# Shaping a nanobody against a Rheinheimera STAS/SEC14 domain

The surface in question belongs to a STAS/SEC14 domain-containing protein from Rheinheimera. It spans a largely hydrophobic helix, the loops at either end and neighbouring strands bearing arginines. Nothing here was tested at the bench: all structures and binding effects are computed.

Target sequence: MKDAKPAYELCLEQQTLWVRAIGVWTSRDIREYIGDFRDIVQPIIDRPWALVLDVRDWQTSPKEIFAGVTDNSNWCVQHGLAHVIALLPADHVIGWQFLKATAIEMPDALVRQRADTADEARRNLFAAGFLEVNVLPEDQKTG

Starting nanobody: DVQLVESGGGLVQPGGSLRLSCAASESIAGIDFMAWYRQGPGEQRELVAVISSDGGTNYADSVKGRFTISRDNAKNMVYLLMSNLRPEDTAVYYCNRFWDTPWGQGTQVTVSS

Structure prediction before any mutation:
């Protein structure tokens, strides 16, 4: 049985948390997301860490959802977030809602960037030291 | 990687006006939101104004009615017209895509008698 996509996907990779937000969220989705987010990231928050926010498949959600997004963004900054990369959808309205919700005060130590693709995000995070050499794609040329 | 160069800062008396410019090395026509930020002495960087590709604008409460952001996509320029300047507007002003960490040198605005 192939089901509908989940509301979000989280993947911890070295000092980087990868987040993919999908579809229209409910109040339950944002609550569960924040809980799961903060649980999965615990092993790396004692050191500077990075976050990839892939919101390319995210759709317009009720405004209550964006209050939760803001609260979690503040939490991340308070817990050692050093680098964040956003992958934005083509829809300007959704992009604006996301950017506004995460446009909190910017401490000098935090770097925010955009990327068009996950590969671009990986290269930036590798260059910044949040991903290790063993994720190099160059080994694929001989296949 | 778009290079952005801020200019137009200077020393001005309270109540005066300045126009800041942000020149981009590449096209900004496809950039959906451009912004001005500022950082005063000993302060955190704060958002001042945002302009969308459609021309929609948003301003920090502290500058509403006094500052105007505009963009000229054909010239790859973003502007900040500042009127009725106050000493608390003294800061280094930075231009970038909205949300992104500014990486330019900025342009200093000093408002004093």
């Amino acid at each position: 049985m192939k089901d509908a996509k989940p509301a979000y996907e989280l993947c911890l990779e070295q000092q980087t948390l990868w987040v993919r937000a999908i579809g229209v969220w409910t109040s339950r989705d944002i609550r569960e997301y924040i809980g799961d987010f903060r649980d999965i990231v615990q092993p790396i928050i004692d050191r500077p860490w990075a976050l990839v926010l892939d919101v390319r498949d995210w759709q317009t959600s009720p405004k209550e959802i964006f209050a939760g997004v803001t609260d979690n963004s503040n939490w991340c900054v308070q817990h050692g977030l050093a680098h964040v990369i956003a992958l934005l959808p083509a829809d300007h309205v959704i992009g604006w809602q996301f950017l506004k919700a995460t446009a909190i005060e910017m401490p000098d130590a935090l770097v925010r960037q955009r990327a068009d693709t996950a590969d671009e995000a990986r290269r930036n995070l590798f260059a910044a030291g949040f991903l290790e050499v063993n994720v190099l794609p160059e080994d694929q040329k001989t296949g | 990687d778009v290079q952005l160069v801020e200019s137009g800062g200077g020393l001005v008396q309270p109540g005066g006006s300045l126009r800041l410019s942000c020149a981009a090395s590449e096209s900004i026509a496809g950039i959906d939101f451009m912004a001005w930020y500022r950082q005063g002495p000993g302060e955190q960087r704060e958002l001042v104004a945002v302009i969308s590709s459609d021309g929609g604008t948003n301003y920090a409460d502290s500058v509403k009615g006094r500052f105007t952001i505009s963009r000229d996509n054909a010239k790859n320029m973003v502007y900040l017209l500042m009127s009725n300047l106050r000493p608390e507007d003294t800061a280094v002003y930075y231009c970038n895509r909205f949300w992104d960490t500014p990486w330019g040198q900025g342009t200093q605005v000093t408002v004093s008698s």

Numbering runs sequentially along each chain, without an antibody scheme. A script chooses the replacements, always on the nanobody, and each candidate is compared with the working design, the best so far.

## 1. What does G30D + N58F + F98L + W99F do?

Prediction: The modelled interaction gets much weaker, and the starting design stays.

G30 in CDR1 has no steady contact, but CDR2's N58 and CDR3's F98 lie against target W96. W99, also in CDR3, nestles between the target's helix and strands, hydrogen-bonding to T102. Shrinking both CDR3 rings may cost packing, though no reliable pose emerges to confirm it.

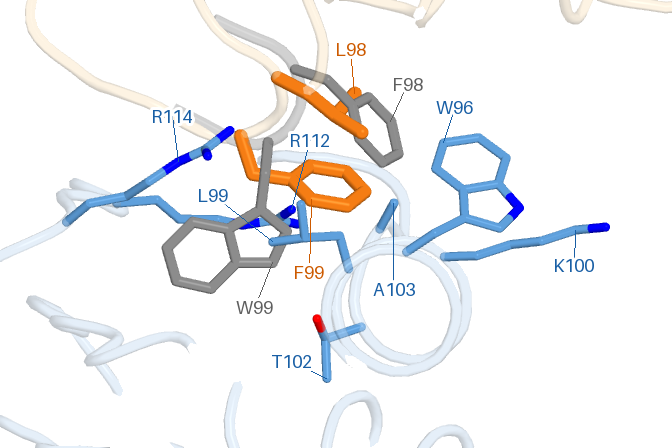
W99F and F98L overlaid on the earlier pose near target W96, L99 and T102, with old side chains gray, new ones orange and target residues blue. Here and below, any dashes link polar atoms that lie close in one sampled model; only those that persist from model to model count as bonds in the text.

## 2. How does D32R + F33Y fare?

Prediction: It scores below the starting design.

In CDR1, D32 forms a salt bridge with target R114, while F33 rests on target W96 and L99. Arginine reverses the charge and tyrosine adds a hydroxyl, but the placement is too uncertain to blame either.

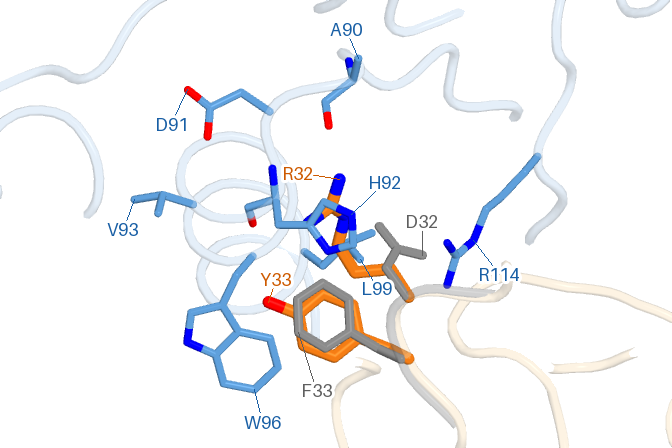
F33Y and D32R overlaid on the earlier pose near target W96, L99 and R114.

## 3. What about F33Y + W99F?

Prediction: Binding is expected to weaken sharply.

Both positions stay aromatic, but phenylalanine lacks the ring NH that tryptophan can offer target T102. Without a dependable pose, the cause remains open.

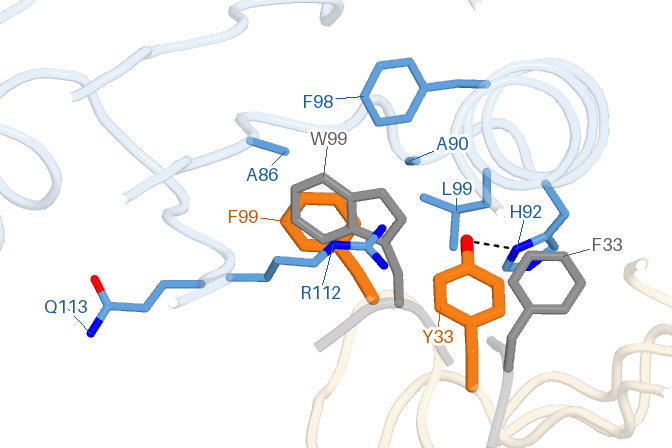
W99F and F33Y near target A86, F98 and L99.

## 4. What happens with D32E + F98I?

Prediction: The modelled interaction gets weaker.

Glutamate lengthens the acid facing target R114, and isoleucine replaces a ring touching target W96, L99 and A103. Charge and hydrophobicity are preserved, yet the nanobody finds no convincing position.

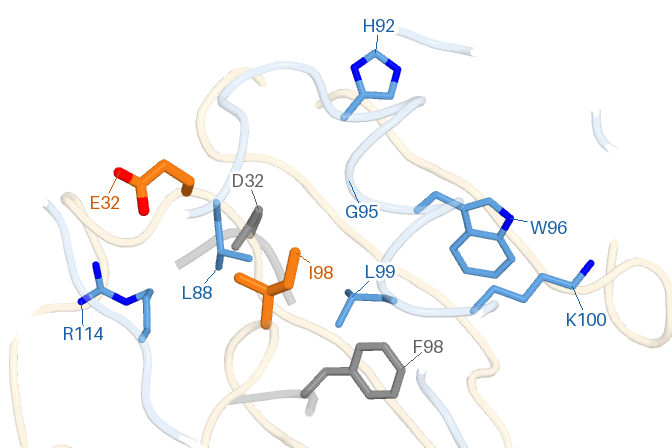
F98I and D32E near target W96, L99 and R114.

## 5. Where does F33E + F98Q + W99I + D100H land?

Prediction: Far below the starting design, which remains the working design.

Three contacting rings disappear, along with CDR3's D100, another salt-bridge partner of target R114. Polar side chains plausibly suit the hydrophobic helix poorly, but the pose is unresolved.

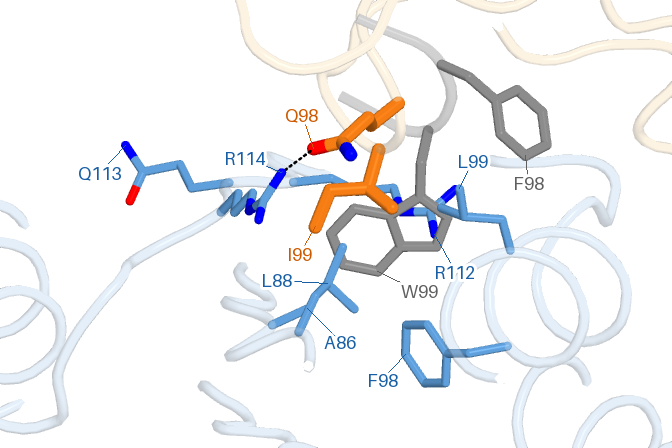
W99I and F98Q near target A86, F98 and L99.

## 6. What does F33Y + F98P + D100E change?

Prediction: The modelled interaction gets much stronger, making this the working design.

The nanobody shifts. Y33 now meets target L88, G95 and L99 and hydrogen-bonds to the backbone of P89. P98 keeps the contact with target L99 and the backbone bond to R114, perhaps while stiffening CDR3. E100 has no steady partner, and the nanobody's T101 loses its bonds to target R112. The gain belongs to the trio together.

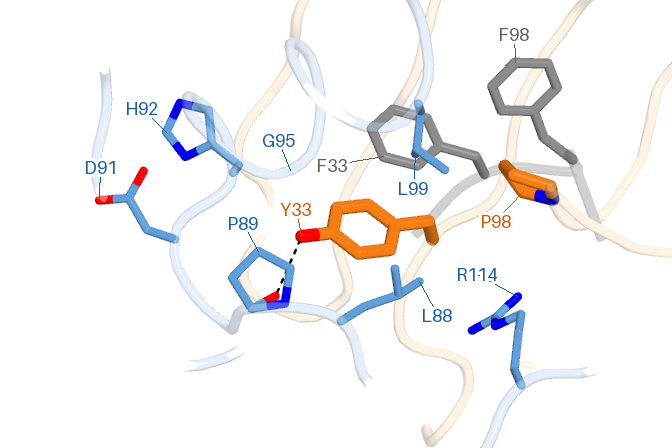
F33Y and F98P near target L88, P89, L99 and R114.

## 7. How about Y33F + T57N + N58K + T101F?

Prediction: This combination is predicted to weaken binding.

F33 still packs against the target loop but cannot hydrogen-bond to P89. K58 lies on target H92, V93 and W96, giving up asparagine's bond to the H92 backbone. CDR2's position 57 still only grazes the target, and 101 stays clear. The lost bonds may outweigh E100's new salt bridge to target R114.

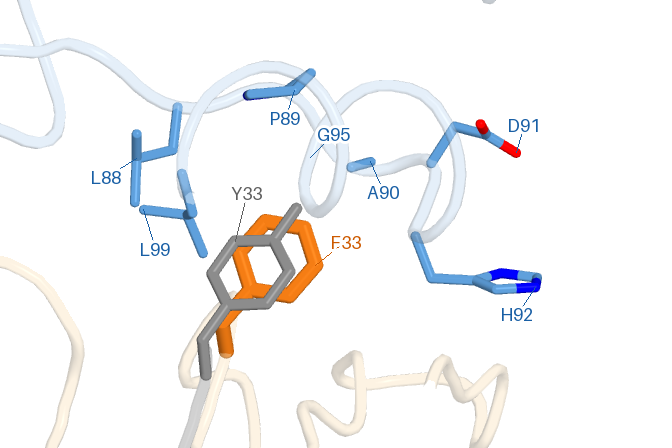
Y33F near target L88, P89 and H92.

## 8. What comes of G56L + Y59A?

Prediction: It scores about level, so the working design is kept.

In CDR2, leucine turns a glancing contact with target H92 into packing, while position 59 just brushes target W96 before and after. Both appear peripheral.

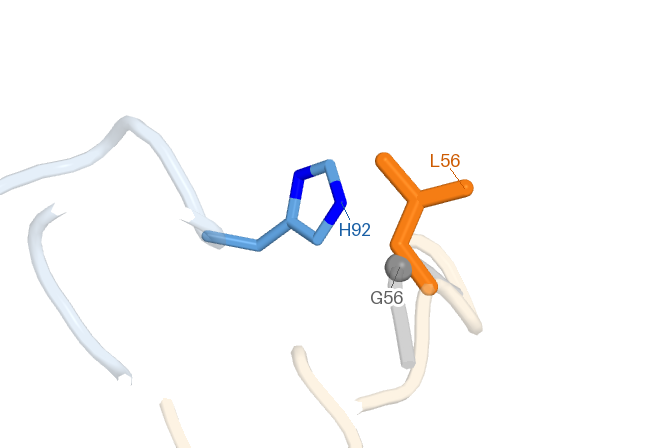
G56L beside target H92.

## 9. How does D32Y + Y33F + D54S compare?

Prediction: It falls far below the working design.

Y32 gives up the salt bridge to target R114 and only skims L88, while F33 loses the bond to target P89. CDR2's position 54 stays out of contact. E100 picks up R114, but CDR1 has surrendered two polar links without replacing them, a possible cause.

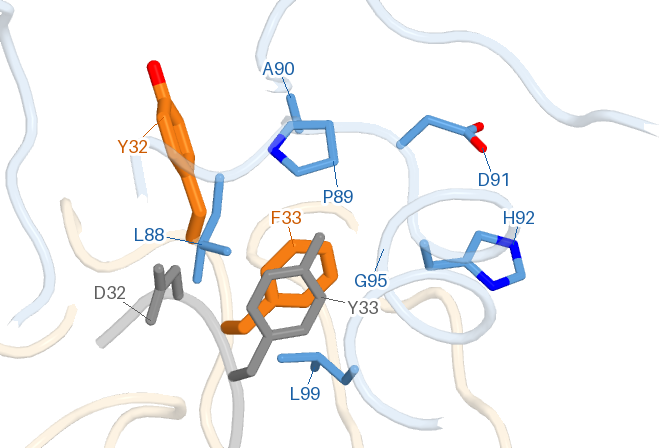
Y33F and D32Y near target L88, P89 and H92.

## 10. What follows from Y33F + N58F + P98L + W99F?

Prediction: Modelled binding weakens greatly.

The side chains that hydrogen-bond to target P89, H92 and T102 all go, as does proline's rigidity. No trustworthy pose remains to show which loss matters.

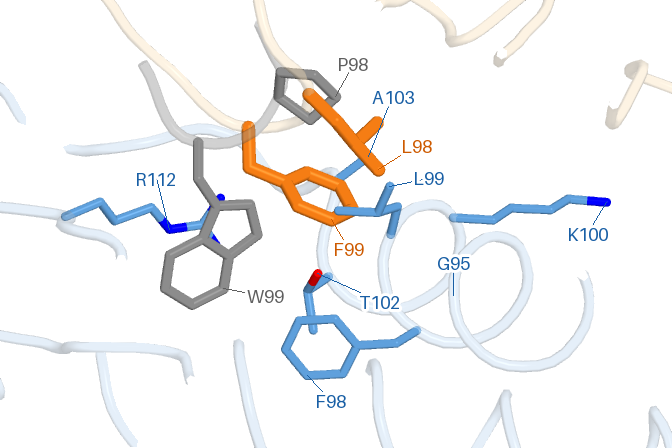
W99F and P98L overlaid on the earlier pose near target F98, L99 and T102.

## 11. What is the effect of Y33D + Y59S?

Prediction: The candidate scores below the working design.

Aspartate hardly reaches target H92 and R114, abandoning tyrosine's packing and hydrogen bond, and the nanobody's D32 loses its salt bridge. S59 remains marginal. Despite new contacts elsewhere, the result suggests that position 33 needs a ring.

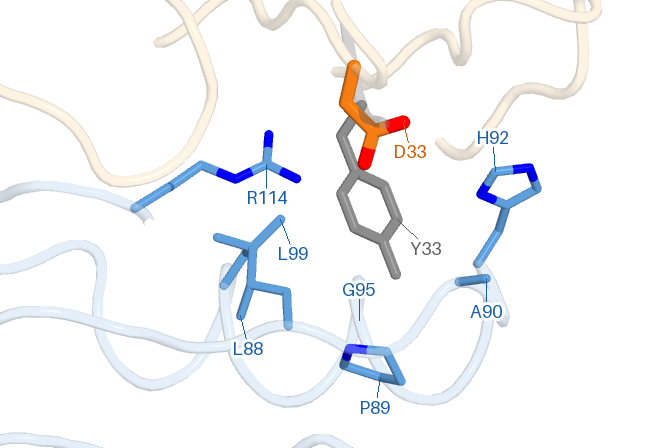
Y33D near target L88, P89 and R114.

## 12. How does Y33F + N58Y + P98F turn out?

Prediction: The modelled interaction gets weaker.

The pose shifts, and all three new rings gather on target W96. The bonds to target P89, H92 and R114 from these positions vanish, and framework L47 leaves the helix. Extra bulk may displace a better arrangement.

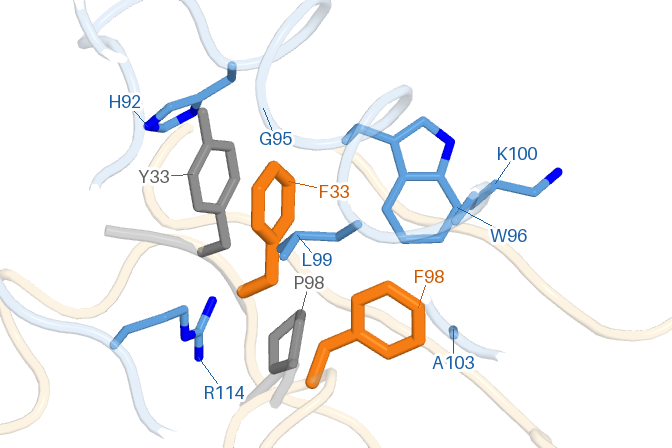
Y33F and P98F near target W96 and L99.

## 13. What does D32R + Y33F do?

Prediction: It scores above the working design and takes its place.

R32 trades the salt bridge with target R114 for hydrogen bonds to the L88 and P89 backbone, packing on P89 and A90. F33 loses its hydrogen bond but keeps its packing. Arginine may take over tyrosine's hold on the loop. D32R also appears in candidate 2, so its value seems to depend on context.

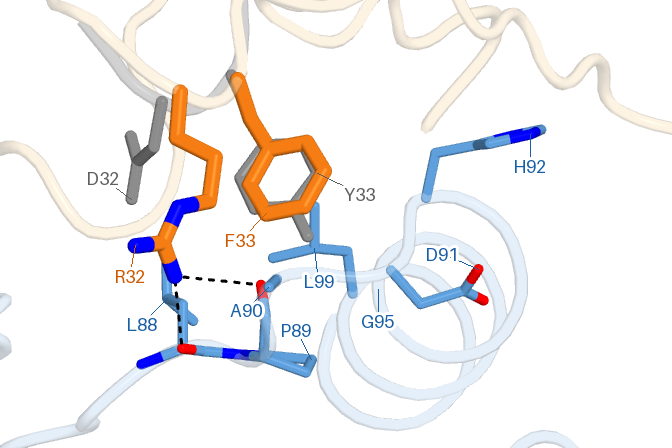
Y33F and D32R near target L88, P89 and A90.

## 14. What about R32W + F33Y + T57I + W99F?

Prediction: Binding is predicted to strengthen, and this becomes the working design.

W32 packs on target A90 and bonds to its backbone, replacing arginine's links. Y33 hydrogen-bonds to the backbone of target P89 and D91, while I57 scarcely touches H92. F99 drops the contact with target T102 but retains V84, A86 and F98, adding a backbone bond to R112. E100 now engages target Q113 and R114. Phenylalanine evidently fits here, although no replacement can be credited alone.

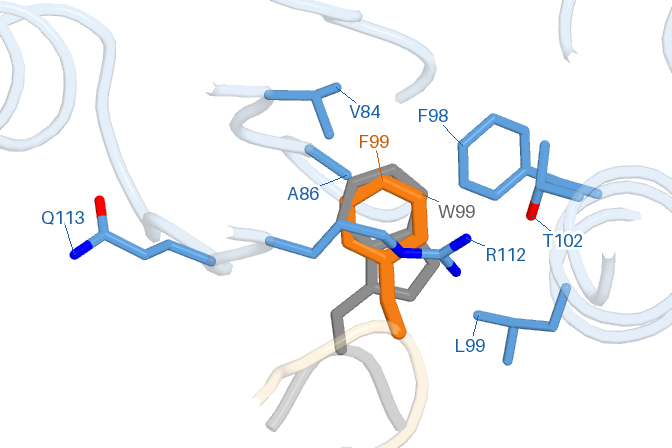
W99F near target V84, A86, F98 and R112.

## 15. Where does N58T + Y59F land?

Prediction: It scores below the working design.

Threonine still lies against target W96 but loses asparagine's hydrogen bond to H92. F59 remains at the fringe, so that lost bond is the likelier explanation.

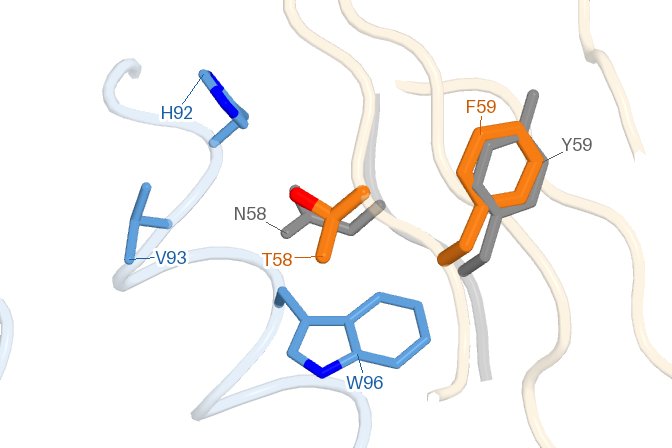
N58T and Y59F near target H92 and W96.

## What does this target want?

Candidate 14 is the overall best, with predicted binding far stronger than the start and a confidently modelled interface. It carries D32W + F33Y + T57I + F98P + W99F + D100E.

Final nanobody: DVQLVESGGGLVQPGGSLRLSCAASESIAGIWYMAWYRQGPGEQRELVAVISSDGGINYADSVKGRFTISRDNAKNMVYLLMSNLRPEDTAVYYCNRPFETPWGQGTQVTVSS

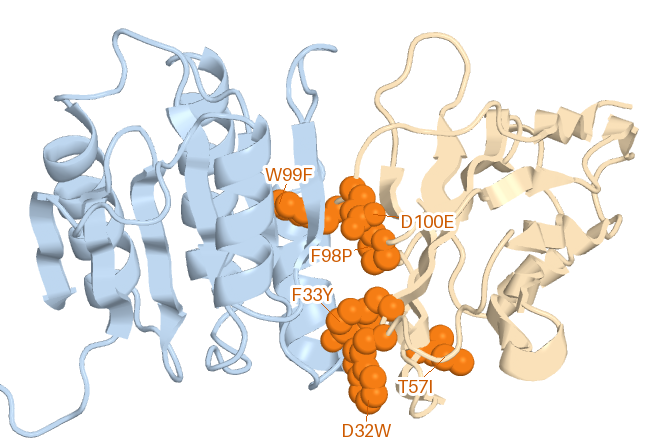
The final complex, with the target pale blue, the nanobody pale orange and side chains differing from the start as orange spheres.

The predictions favor a CDR1 that grips the target's L88–D91 loop: a ring at 33, and a large side chain at 32 that bonds to the backbone, as tryptophan and arginine can. Against the target helix, they favor hydrophobic L47, V50 and P98, with N58 hydrogen-bonding to target H92.

In CDR3, they favor an aromatic at 99 against target V84, A86 and F98, with backbone bonds to target R112 and R114 from positions 99–101. Salt bridges to R114 appear dispensable.

Acids at 33, replacing N58 and removing P98 occur only in lower-scoring candidates and look worth avoiding. Every candidate combines replacements, so these preferences remain inferences.